Side-chain replacements in a nanobody against a DUF6952 family protein

The target was a DUF6952 family protein from Hymenobacter: MQIPVITHLVETQSLASLQAAEVALLAGRPPAIDVPGADAAEQLTHVLVAQRWRHYMQAHGTGIAAARRAFAQRIRTWVGEQR

The starting nanobody, numbered sequentially along its chain, was: QVQLQESGGGLVAAGGSLRLSCAASGNTKYIIATGWYRQAPGKERELVASIDILGSTNYADSVKGRFTISRDNAKNTVYLAMASLKPEDTAVYYCAALDVVSPSSRYYDLRYADYWGQGTQVTVSS

Nothing was measured at the bench, and every structure and outcome here was computed.

1. With Y107V in the binder's CDR3, predicted affinity roughly matched that of the starting sequence. Y107 had no stable contact with the target, whereas the valine rested against target A41. Elsewhere, binder L54 lost target L26, and binder Y108 lost its hydrogen bond to the A41 backbone, so gain and losses may have cancelled. The starting nanobody remained the parent sequence, the best so far and the basis for the next design.

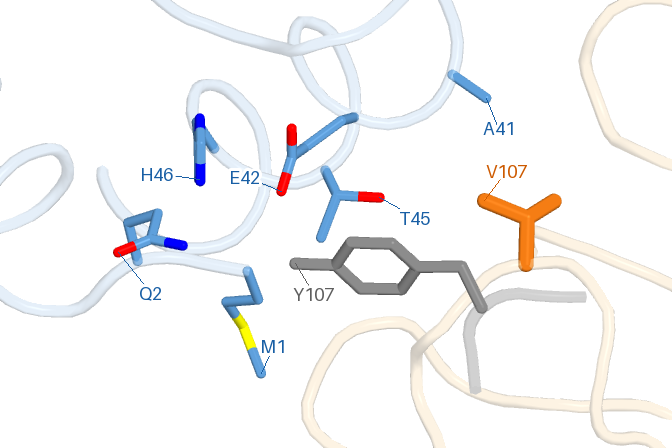
Y107V near target A41, E42 and T45, with the old side chain gray, the new one orange and target residues blue. The close-ups each come from a single predicted structure, whose polar contacts are dashed; only those that persist from model to model count as bonds in the text.

2. The V100I design, also altered in CDR3, was predicted to bind worse than the parent sequence. V100 had nestled against T45, L48 and V49 on a target helix, and with isoleucine the binder could not be placed reliably. Isoleucine is only a methylene group larger, which suggested a snug site with little room to spare. V100 stayed.

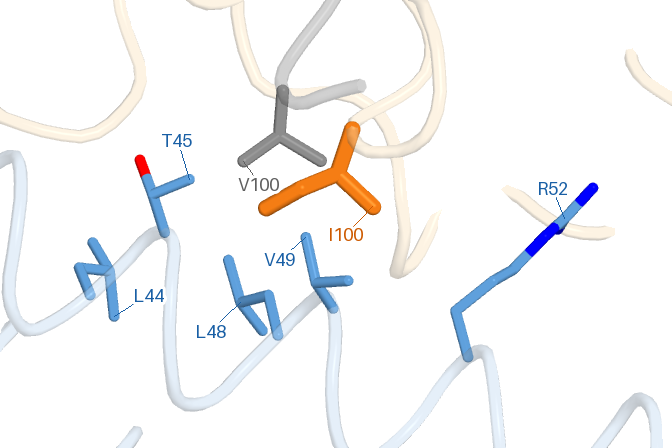
V100I beside target T45, L48 and V49.

3. Y107W was computed to be favorable for binding. Where tyrosine had made no lasting contact, tryptophan lay against target A41 and L44. Binder L54 lost target L26, and binder Y108 lost both its packing and its hydrogen bond with A41. The broad indole ring probably covered enough nonpolar helix surface to outweigh these losses, as the small valine had not. This design became the parent sequence.

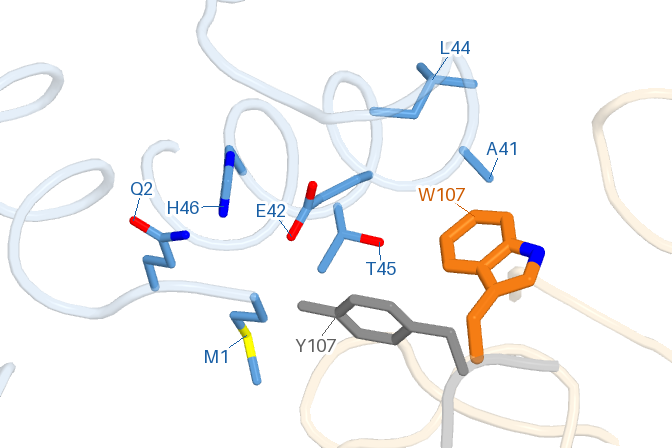
Y107W beside target A41, L44 and T45.

4. The predicted affinity conferred by Y30R, in CDR1, trailed far behind that of the parent sequence. Y30 had leaned on target L48 and R52 and formed a hydrogen bond to target H55. With arginine, no dependable complex emerged. Losing the ring likely removed useful packing, and a positive charge next to R52 may have added repulsion. The replacement was dropped.

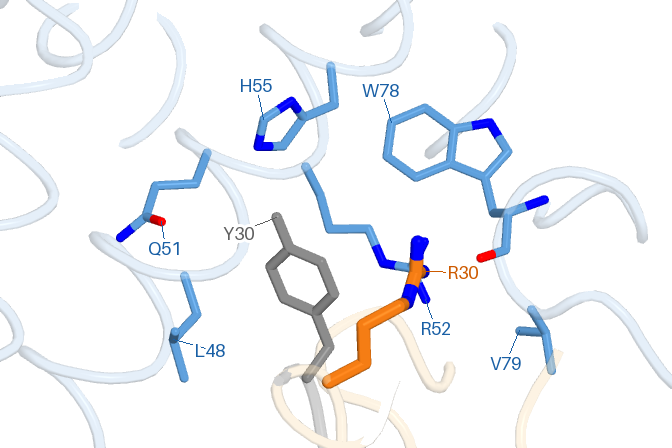
Y30R laid onto the earlier design's pose, with target L48, R52 and H55.

5. The takeaway for P103A, in CDR3, was that predicted binding improved. P103 had touched target I75 and W78 in the starting complex but held no steady contact in the parent sequence, and alanine only grazed target M1. So faint a contact did not explain the gain, though removing proline's backbone constraint may have let the loop settle better. P103A joined Y107W in the parent sequence.

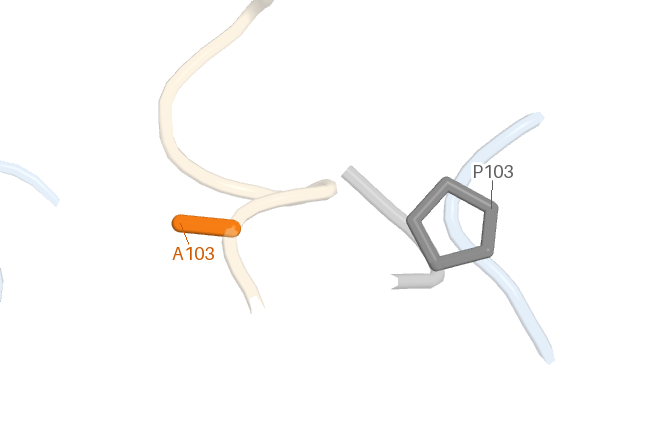
P103A, with the old binder laid onto the new pose and no target residue close enough to draw.

6. D99S, in CDR3, appeared highly detrimental to modelled binding. D99 had formed a salt bridge with target R52, and the serine design had no trustworthy position on the target. A neutral hydroxyl cannot supply that charge pairing, which may also have steadied R52 against binder Y30 and V101. D99 was retained.

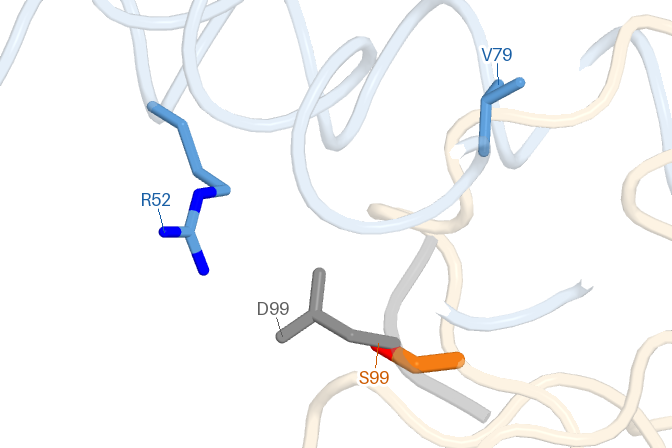
D99S near target R52 and V79.

7. With N27D in CDR1 and S102L in CDR3, predicted affinity fell sharply relative to the parent sequence. N27 had only brushed target R52, and S102 had no persistent partner. An aspartate near an arginine might have offered a salt bridge, but the resulting complex was too uncertain to interpret. Neither replacement could be blamed alone, and both were discarded.

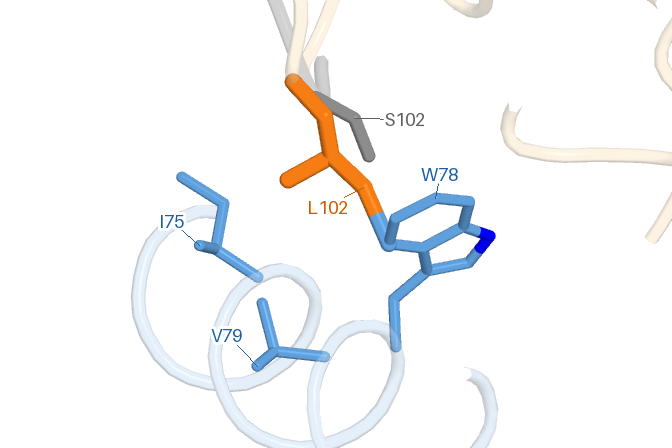
S102L near target I75, W78 and V79.

8. For the Y115V design, altered at the end of CDR3, the interface was predicted to be far weaker. Neither residue engaged the target steadily, yet the binder shifted and its K29 lost a hydrogen bond to target Q51. The effect seemed indirect: the tyrosine may have supported the loop from within the nanobody in a way that valine could not. Y115 stayed.

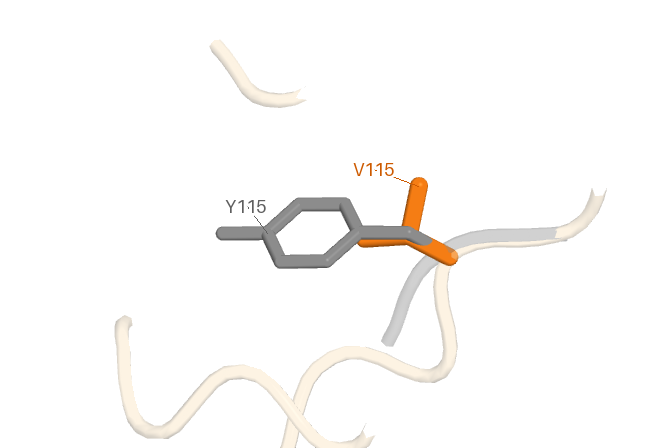
Y115V, with the old binder laid onto the new pose and no target residue within drawing range.

9. S102G together with Y108F, both in CDR3, was computed to be unfavorable. Glycine made a glancing contact with target W78 where serine had held none, while phenylalanine lacked the contact with target A41 that Y108 had regained in the parent sequence. A looser backbone or the missing tyrosine hydroxyl could have been responsible, but this design did not separate them. Neither replacement was kept.

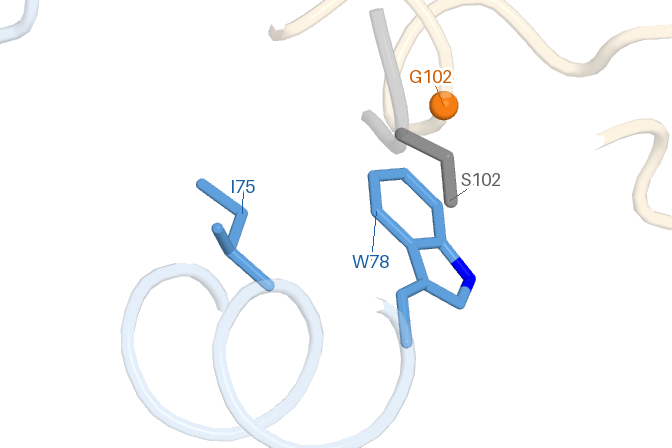
S102G near target I75 and W78.

10. The affinity expected from Y30Q fell far short of the parent sequence's. The tyrosine had lain across target L48 and R52, and glutamine left the binder's placement in doubt. Because a neutral side chain fared badly too, charge repulsion could not account for both results at this position. Loss of the aromatic surface was the simpler shared explanation, and Y30 remained.

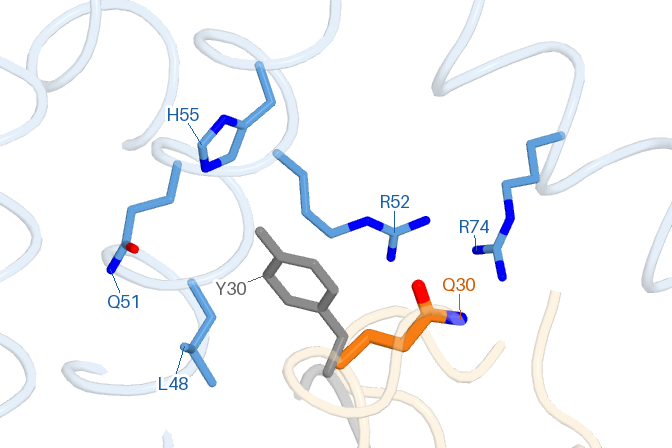
Y30Q beside target L48, Q51, R52 and H55.

11. For D114S, in CDR3, the upshot was that predicted binding deteriorated greatly. D114 had no regular contact with the target, yet with serine there the binder found no convincing docked arrangement. The contacts did not explain this. Like its neighbor Y115, the aspartate may have helped shape the base of the loop, and it was left in place.

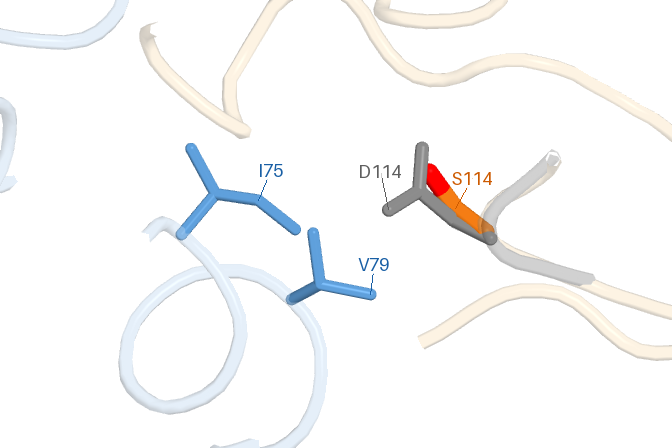
D114S laid onto the earlier design's pose, with target I75 and V79.

12. S102V appeared strongly detrimental to predicted binding. Serine had not been a steady part of the interface, but valine left the modelled complex unreliable. This replacement isolated position 102, suggesting that the loop needed serine's small size or its hydroxyl. That reading also fitted the leucine and glycine designs, although each carried another change. S102 was kept.

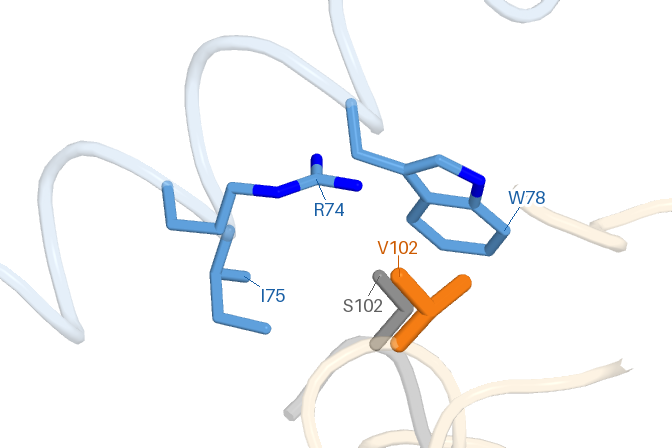
S102V near target R74, I75 and W78.

13. With R106N in CDR3, computed affinity stayed about level with the parent sequence. Neither arginine nor asparagine made sustained contact with the target, so the long, positively charged side chain seemed to contribute little. The replacement was not carried forward.

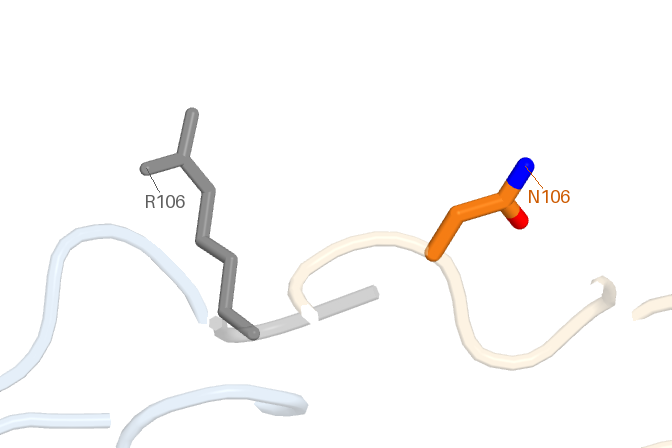
R106N, with the old binder laid onto the new pose and no target residue near enough to show.

14. The Y108H design was predicted to bind better than the parent sequence. Y108 had rested on target A41, whereas histidine made no stable contact, and binder I53 in CDR2 also lost its packing against target L44. These losses offered no explanation for the gain. A smaller, more polar ring may simply have sat more comfortably beside binder W107. Y108H entered the parent sequence.

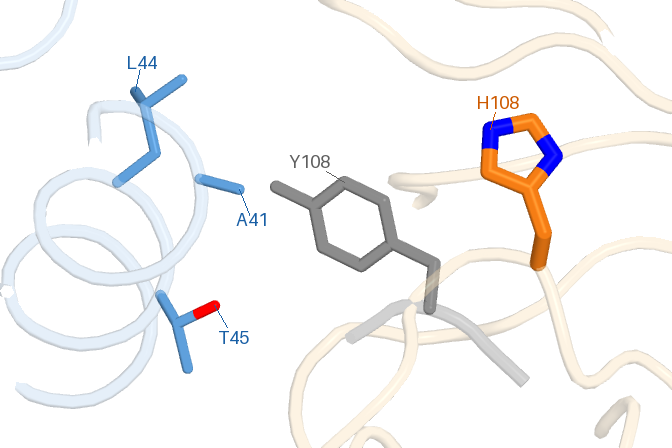
Y108H near target A41, L44 and T45.

15. I32V in CDR1, combined with R106G in CDR3, was favorable in the prediction. Valine skimmed target L48 just as isoleucine had, and position 106 still had no steady partner. The gains lay elsewhere, as binder V101 met target R74 and binder Y112 met target W78. Smaller side chains or a more flexible backbone may have let CDR3 adjust, but neither replacement could be credited alone. Both were carried forward.

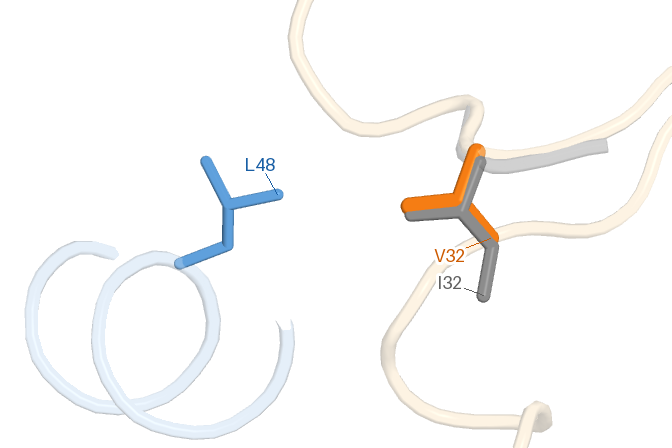
I32V beside target L48.

16. The predicted affinity conferred by Y112R, in CDR3, about equalled that of the parent sequence. Tyrosine had packed against target W78, whereas arginine only just reached target V79. Giving up the aromatic contact at little apparent cost suggested that it was not essential. The parent sequence kept Y112.

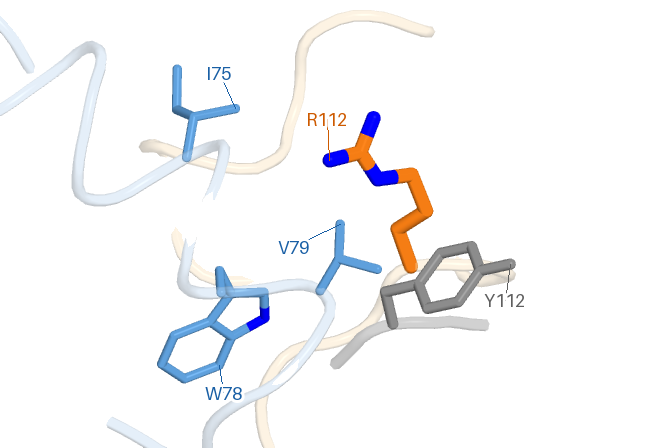
Y112R near target I75, W78 and V79.

The best design carried I32V, P103A, R106G, Y107W and Y108H. Its interface was modelled with confidence, and it was predicted to bind far better than the starting nanobody.

Its sequence was: QVQLQESGGGLVAAGGSLRLSCAASGNTKYIVATGWYRQAPGKERELVASIDILGSTNYADSVKGRFTISRDNAKNTVYLAMASLKPEDTAVYYCAALDVVSASSGWHDLRYADYWGQGTQVTVSS

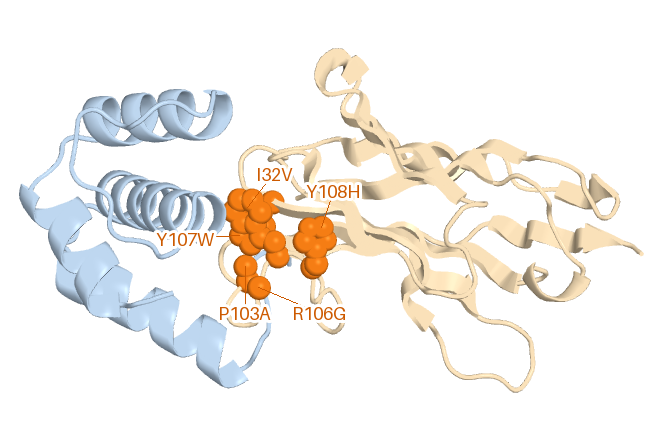
The whole final complex, with the target pale blue, the binder pale orange and side chains that differ from the start as orange spheres.

The predictions favored a binder that covered the target's nonpolar helical surface and paired with the charges beside it. In CDR1, this meant an aromatic Y30 against target L48 and R52, with a hydrogen bond to H55. In CDR3, it meant an acidic D99 opposite target R52, a compact V100 against target T45, L48 and V49, and a large W107 over target A41 and L44, with a hydrogen bond to T45.

Other interface positions were never replaced, so their preferences could only be inferred from the modelled contacts. The binder's positive K29 paired with target E22 and hydrogen-bonded to Q51. Its hydrophobic I53 and L54 covered target L26, with L54 also reaching A40, A41 and L44, and its V101 lay against target R52, F71 and R74.

Away from the main contacts, the predictions favored alanine at binder position 103, histidine at 108, and V32 together with G106, while position 112 tolerated arginine. They argued against trading the Y30 ring for a flexible polar chain, neutralizing D99 or enlarging V100. They also favored keeping S102, D114 and Y115, where replacements were very costly to predicted binding even though these residues had no steady hold on the target.